User: The target is a phage portal protein from Paenibacillaceae, possibly just one domain of it. What is its binding site like, and how does my nanobody sit there?

Target sequence: MANKDRDVKLTLEALIAKKADKEAARNRSEDMYIESLDGSITVTAPNRSIFYKAVDMAEDTLESQVYSNMFLVYNAVSLFRNQELLEAYEVVDNVEIVDRLLTVAEIKEVANKVMVLGGFSKPEEVQEEIKN

Starting nanobody: EVQLVESGGGLVQPGGSLTLSCAASGFPVNSVYMAWYRQAPGKKRELVAGITSAGNTTYMDSVKGRFTISRDNAKNSVYLQMNSLRAEDTAVYYCARVEYDLDLGSFLFHWGQGTLVTVSS

Co-folded model of the target and the binder:
């Protein structure tokens, strides 16, 4: 029984008040115009595990760095994960849809946005420490 | 100048514990992603544990529950507490500073020289 008493139940007002925090933590999103597609996509920061997998993929080769960026973009753009789209392009590795739809320059720009939305920062451009 | 110096490696029996330390200079350890990697003979270097600037931690599956990454901002150091050590944990352990360079669109790594951990009876 949580607190048994004064805070045991969440009110509708309390849940509504938490919405902004939950959405800020989950739905860090931004729309980006993509010139090669002549349209905008919504880019949403993915789960933290995705950032760590991207770090793990990144080796000292150009190929691995590009693939890591494609991985970030794939996981940040829900439109690119649509099953009908993937089937239409007949991709074997689903992450490759990113290279089929975007130019190399666009992949870099979207991946940069993903990293900014996720709060992953450069060494000398210190992000304010979140803990007090 | 960025510098990372690992210490704390050594020979330990299976089931034993070690604490690895990484003393950093030239940057604050809480400003970037800091990680421990390891490389066993003949194996690819692999990410073991990481800690973000915000203090969020991640671990590879095989060490989860046995290893703990932490940092001490006052000493500008990062640690890896390794418990319940197994033979397969034998490797050279590297401290790494990892950043994402927005101009290059790439992850950049600065490595320490490594510290050897041997788990053997």
């Amino acid at each position: 029984m949580a607190n048994k008493d004064r805070d045991v139940k969440l009110t509708l007002e309390a849940l509504i008040a938490k919405k902004a925090d939950k959405e800020a933590a989950r739905n860090r999103s931004e729309d980006m115009y993509i010139e090669s597609l002549d349209g905008s996509i919504t880019v949403t920061a993915p789960n933290r595990s995705i950032f760590y997998k991207a770090v793990d993929m990144a080796e000292d080769t150009l190929e691995s760095q590009v693939y890591s960026n494609m991985f970030l973009v794939y996981n940040a753009v829900s439109l690119f994960r649509n099953q009908e789209l993937l089937e239409a392009y007949e991709v074997v590795d689903n992450v490759e849809i990113v290279d089929r739809l975007l130019t190399v320059a666009e992949i870099k720009e979207v991946a940069n946005k993903v990293m900014v939305l996720g709060g992953f920062s450069k060494p000398e451009e210190v992000q304010e420490e979140i803990k007090n | 100048e960025v510098q990372l110096v690992e210490s704390g490696g050594g020979l330990v029996q299976p089931g034993g514990s070690l604490t690895l330390s990484c003393a950093a200079s030239g940057f604050p350890v809480n400003s970037v992603y800091m990680a421990w990697y390891r490389q066993a003979p003949g194996k690819k270097r692999e990410l073991v544990a990481g800690i973000t600037s915000a203090g969020n931690t991640t671990y590879m599956d095989s060490v989860k529950g046995r290893f703990t990454i932490s940092r001490d901002n006052a000493k500008n150091s990062v640690y890896l507490q390794m418990n319940s050590l197994r033979a397969e944990d034998t490797a050279v352990y590297y401290c790494a500073r990892v950043e994402y360079d927005l101009d290059l669109g790439s992850f950049l790594f600065h490595w320490g020289q490594g510290t050897l951990v041997t788990v053997s009876s």

Expert: The site is mostly helical, with some loop residues. The target offers nonpolar surface at Y52, A54, V55, A58, M115, V116 and F120, alongside polar Q65, N69 and N112 and charged R48, D56, E59 and K108.

The nanobody reaches it largely through CDR3, with further contacts from CDR1, CDR2 and the framework. Numbering runs sequentially along each chain, without an antibody scheme. All structures and outcomes here are computed rather than measured. Each design is compared with its parent, the best design up to that point.

User: Judge the Y33R design: does binding to the target drop?

Expert: Yes, predicted binding drops sharply. In the parent, Y33 of CDR1 lies against the target's aromatic Y52 and F120. With arginine there, no reliable bound arrangement emerges, so there are no new contacts to inspect. A likely reason is that a charged group is costly to bury against these rings. The starting design remains the parent.

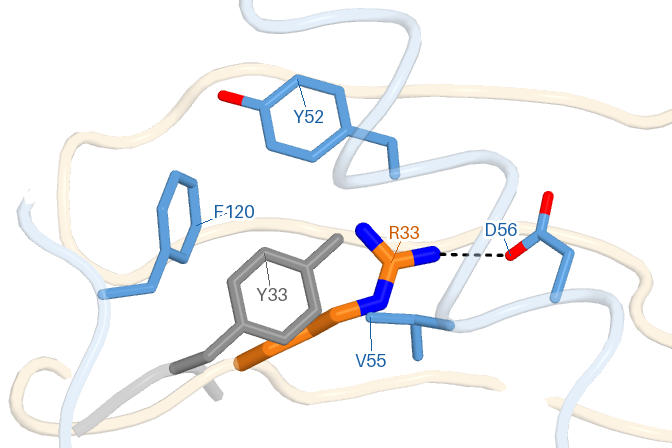
Y33R is shown near target Y52, V55, D56 and F120, with the old side chain in gray, the new one in orange and target residues in blue. Dashes in these pictures mark polar contacts in a single prediction; a bond that most other predictions lack is treated as absent in the text.

User: I need a binder at least as good as the parent. Does Y33I/T57A clear that bar?

Expert: Yes, and it is predicted to surpass it. The binder's I33 keeps the contact with target F120 but gives up Y52. Position 57 in CDR2 has no lasting contact as either threonine or alanine. Elsewhere, backbone hydrogen bonds appear between binder L47 and target D56, and between binder T52 and target Y52.

A smaller nonpolar side chain at 33 may let its neighbours settle closer, though neither change is tested alone, so the credit belongs to the pair. This design becomes the parent.

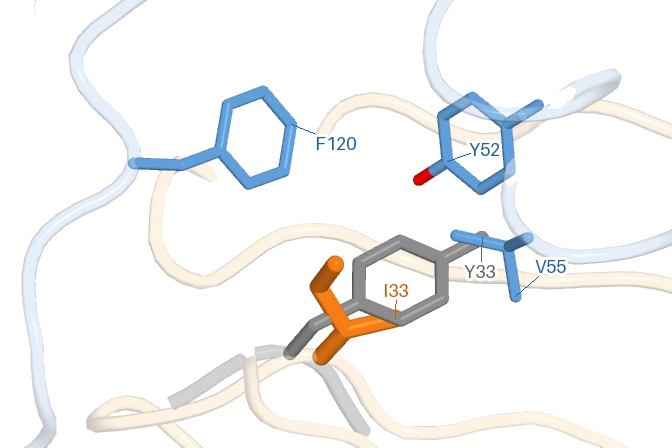
Y33I is shown with target Y52, V55 and F120.

User: Does N56S reduce binding to the target?

Expert: No, predicted binding holds. N56 in CDR2 rests against target R48, and serine does the same. Both are small and polar, and the contact does not seem to need the amide. With no clear gain, the parent keeps N56.

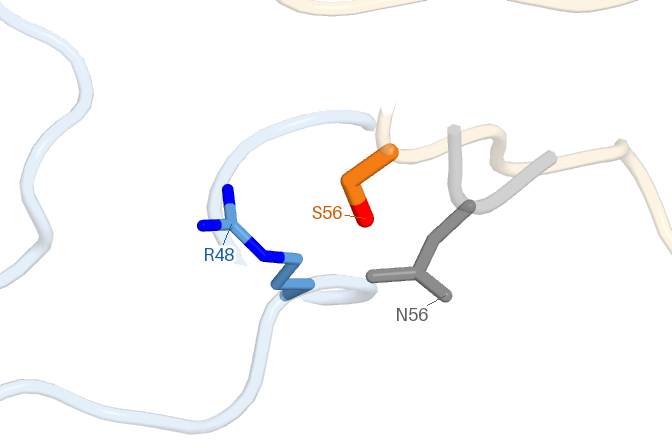
N56S is shown beside target R48.

User: How would you characterise the impact of D101Q/F107K on the bound state?

Expert: The modelled bound state is strongly destabilised. Both positions are in CDR3. The parent's D101 makes no consistent contact, whereas F107 nestles among target A54, V55, A58 and M115 and forms a backbone hydrogen bond with Q65. The new design cannot be placed on the target with confidence.

Putting a charge into that nonpolar patch is the likelier cause, but D101Q could contribute, perhaps by altering the loop's shape. Neither change is kept.

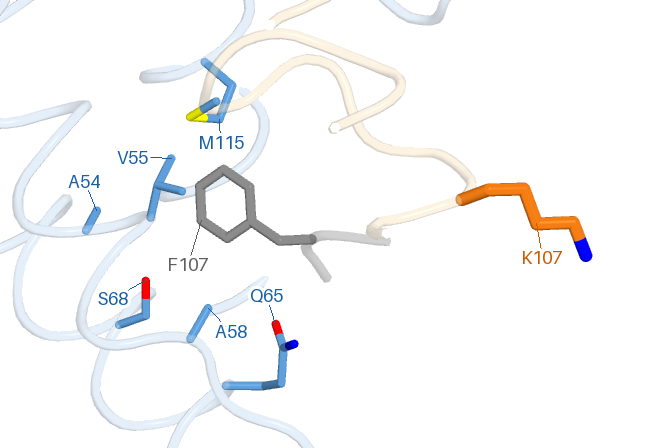
F107K, laid onto the parent's pose, is shown with target A54, V55, A58, Q65, S68 and M115.

User: Indicate whether F27W/F107Q raises, lowers, or preserves binding.

Expert: It lowers predicted binding by a wide margin. F27 in CDR1 has no regular contact with the target, while F107Q again removes the ring from the patch around target V55 and M115. No dependable complex results.

Glutamine is neutral, which suggests that losing the ring's nonpolar surface is harmful even without adding a charge. An effect of F27W cannot be excluded, however. The parent stays as it is.

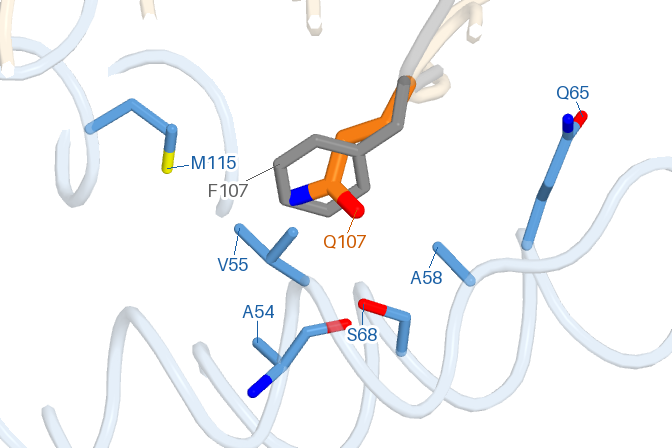
F107Q is shown among target A54, V55, A58, Q65, S68 and M115.

User: Where does L104D stand relative to the parent in binding the target?

Expert: Behind the parent, according to the prediction. L104 in CDR3 only grazes target K108, and so does aspartate. An acid near a lysine might look attractive, but no salt bridge appears. The contacts do not explain the loss, and L104 stays.

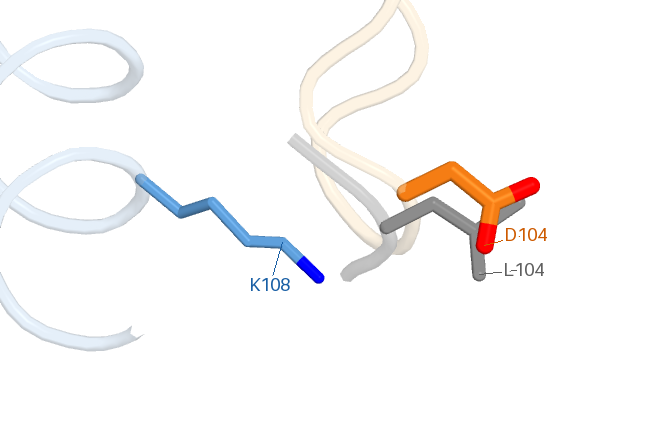
L104D is shown near target K108.

User: Judge G26V/Y100I: does binding drop?

Expert: Yes, it is predicted to drop steeply. The parent's Y100, in CDR3, hydrogen bonds to target N69 and N112 and presses against N112 and M115. G26 in CDR1 makes no persistent contact. With both changed, the nanobody has no convincing placement.

Isoleucine lacks tyrosine's ring, reach and hydroxyl, which could account for this, although replacing a flexible glycine may also strain CDR1. Both changes are set aside.

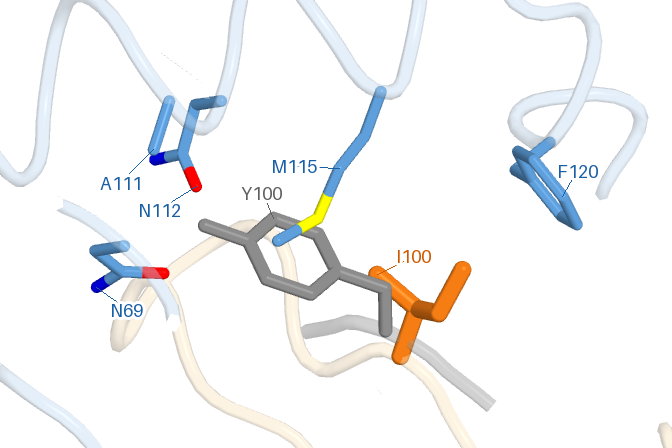
Y100I is shown with target N69, A111, N112, M115 and F120.

User: I need a design that at least matches the parent. Does Y100T meet that bar?

Expert: No, its predicted binding falls far short. Here the change at binder position 100 stands alone, and it is enough to leave the complex without a trustworthy structure. Threonine has a hydroxyl, but it is probably too short to reach target N69 and N112 or to cover M115 as tyrosine does. The parent keeps Y100.

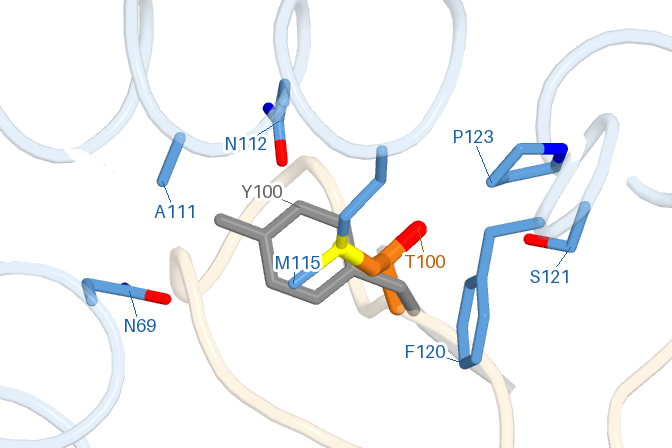
Y100T is shown with target residues including N69, N112, M115 and F120.

User: Does Y100W reduce binding to the target?

Expert: No, binding is expected to hold. Tryptophan keeps the hydrogen bond to target N112 and the packing against N112 and M115, and it adds contacts with L72 and A111. The hydrogen bond to target N69 goes, as does the contact between binder L102 and target V116.

The gains and losses appear to balance, so the bond from this position to N69 seems dispensable when a large ring fills the space. As the design is only level, Y100 is retained.

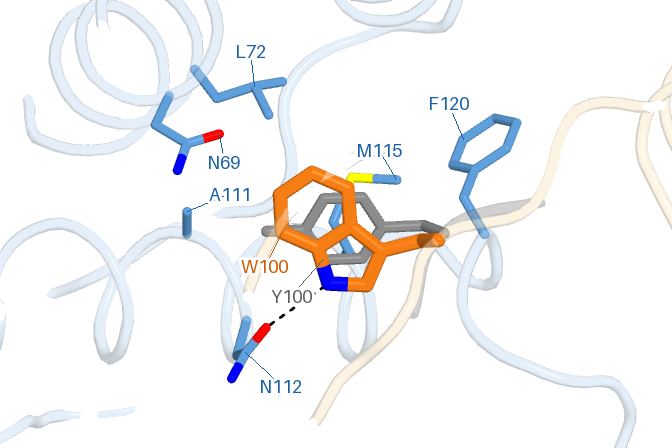
Y100W is shown with target N69, L72, A111, N112, M115 and F120.

User: How would you characterise the effect of T58D on the bound state?

Expert: The computed bound state is stabilised. Binder position 58, in CDR2, lies against target Y52 both before and after, while the backbone hydrogen bond from binder T52 to that tyrosine is lost.

These contacts do not account for the gain. Aspartate may suit the nearby positive charge of target R48, though no salt bridge is seen, or losing threonine's branched shape may ease the fit. T58D joins Y33I/T57A in the new parent.

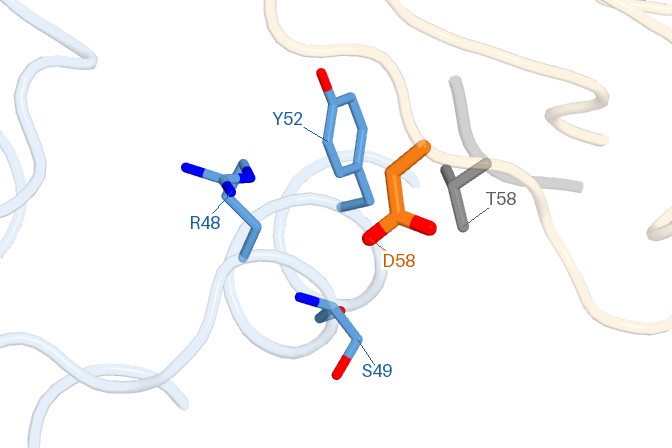
T58D is shown with target R48, S49 and Y52.

User: Indicate whether L104Y raises, lowers, or preserves binding.

Expert: It lowers predicted binding. Tyrosine, like leucine, merely brushes target K108, and binder T52 gains a contact with target Y52, so the contacts offer no clear cause. Since both a small acid and a large aromatic do worse here, leucine may help CDR3 hold its shape. The parent keeps L104.

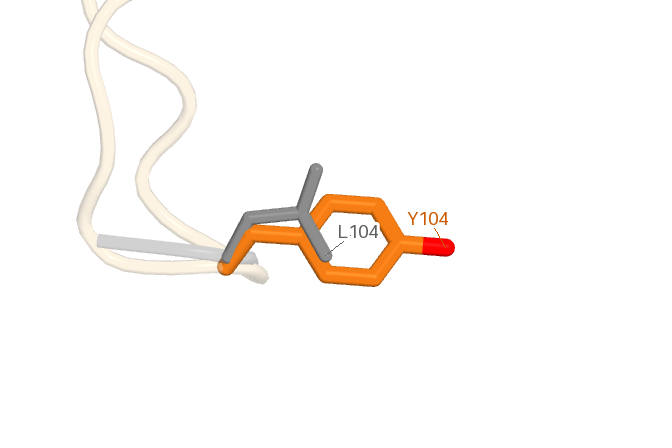
L104Y is shown with no target residue close enough to be drawn.

User: Where does S106R stand relative to the parent?

Expert: Ahead of it in predicted binding. S106 in CDR3 sits against target Q65, and arginine keeps that partner. In the framework, binder L47 also picks up a contact with target V55.

The longer side chain may cover Q65 more fully, or its charge may suit a target with acidic residues nearby. No new salt bridge appears, so these explanations are tentative. S106R is carried into the new parent.

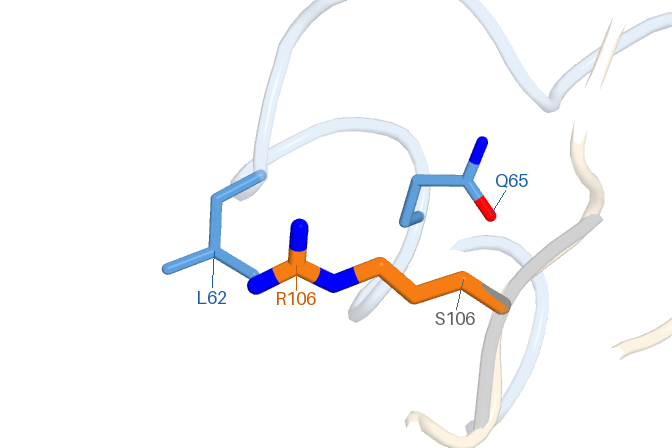
S106R is shown with target L62 and Q65.

User: Judge P28D/D58S: does binding to the target drop?

Expert: No, it holds steady in the prediction. Position 28 in CDR1 has no sustained contact as proline or aspartate, and the binder's S58 leans on target Y52 just as D58 does.

This argues against a strict need for negative charge at 58 and fits the idea that avoiding threonine's branched shape helps, although P28D could be masking a difference. Neither change is adopted.

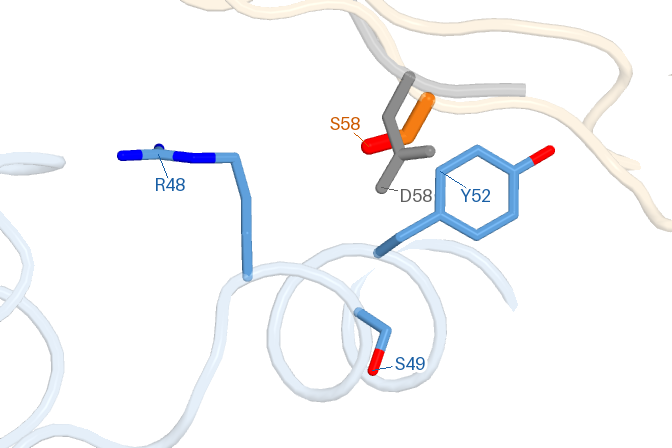
D58S is shown with target R48, S49 and Y52.

User: I need binding at least as good as the parent's. Does Y100L clear that bar?

Expert: No, it is predicted to miss by a long way. The parent's Y100 engages target N69, N112 and M115, whereas the leucine design finds no well-defined way to dock. Leucine is nonpolar but has neither a flat ring nor a side-chain hydrogen bond donor. Together with the isoleucine, threonine and tryptophan designs, this suggests a need for a large aromatic that can bond to N112. Y100 stays.

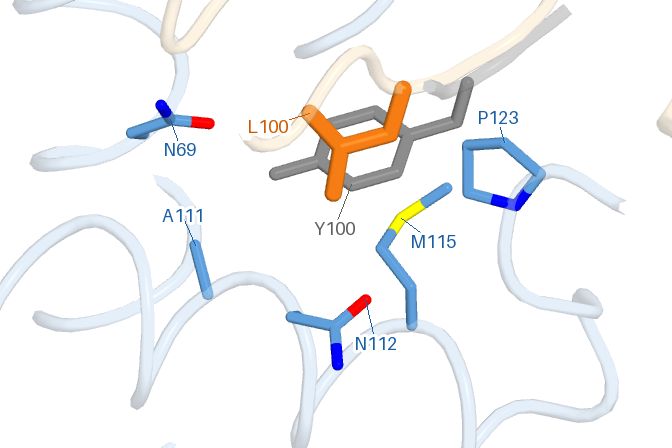
Y100L is shown with target N69, A111, N112, M115 and P123.

User: Does F107H reduce binding to the target?

Expert: Yes, it reduces predicted binding. Histidine still touches target V55, A58 and M115 and keeps the backbone hydrogen bond to Q65, but it no longer reaches A54. Binder L47 also loses target V55, and binder L102 loses target S121.

The smaller, more polar ring probably fills the nonpolar patch less well. The loss is milder than in the designs carrying lysine or glutamine here, though each of those has a second change. F107 is kept.

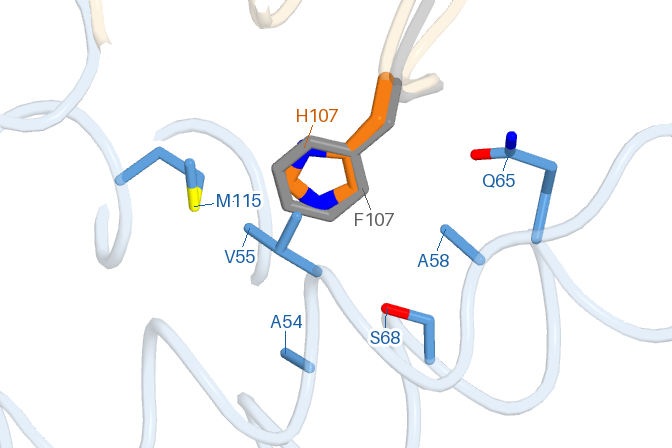
F107H is shown among target A54, V55, A58, Q65, S68 and M115.

User: Which design is best overall?

Expert: The one carrying Y33I/T57A/T58D/S106R, which is predicted to bind far better than the start and has a confidently modelled interface.

Its sequence: EVQLVESGGGLVQPGGSLTLSCAASGFPVNSVIMAWYRQAPGKKRELVAGITSAGNADYMDSVKGRFTISRDNAKNSVYLQMNSLRAEDTAVYYCARVEYDLDLGRFLFHWGQGTLVTVSS

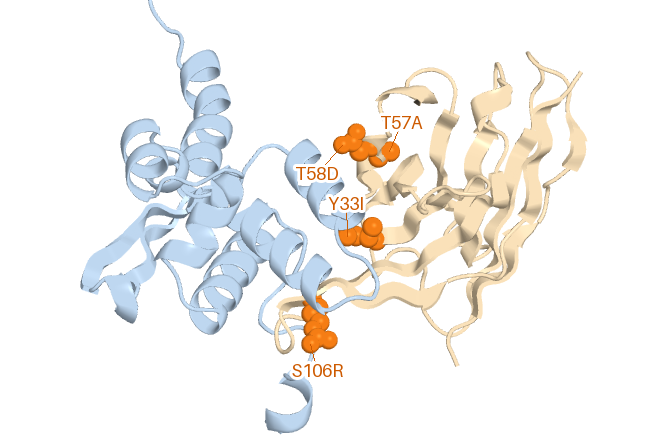
The whole final complex is shown with the target in pale blue, the binder in pale orange and the side chains that differ from the start as orange spheres.

User: What does this target want from a binder?

Expert: The predictions favor aromatic anchors in CDR3. At binder position 107, phenylalanine suits the nonpolar patch of target A54, V55, A58 and M115. At 100, tyrosine or tryptophan covers target M115 and hydrogen bonds to N112. Around them, binder L102, D103 and G105 make backbone hydrogen bonds with target N112, K108 and N69, respectively. Arginine is preferred over serine at 106, and leucine is worth keeping at 104 despite its slight contact.

Outside CDR3, the predictions favor isoleucine at 33, against target F120, together with alanine at 57. Aspartate, or probably serine, suits position 58 beside target Y52, and 56 accepts asparagine or serine. The framework also takes part, though no design changes it: binder K44 forms a salt bridge with target E59, and binder L47 lies across target Y52, V55 and D56.

The choices to avoid, on these predictions, are arginine at 33, aliphatic or small side chains at 100, aspartate or tyrosine at 104, and polar or charged replacements for F107.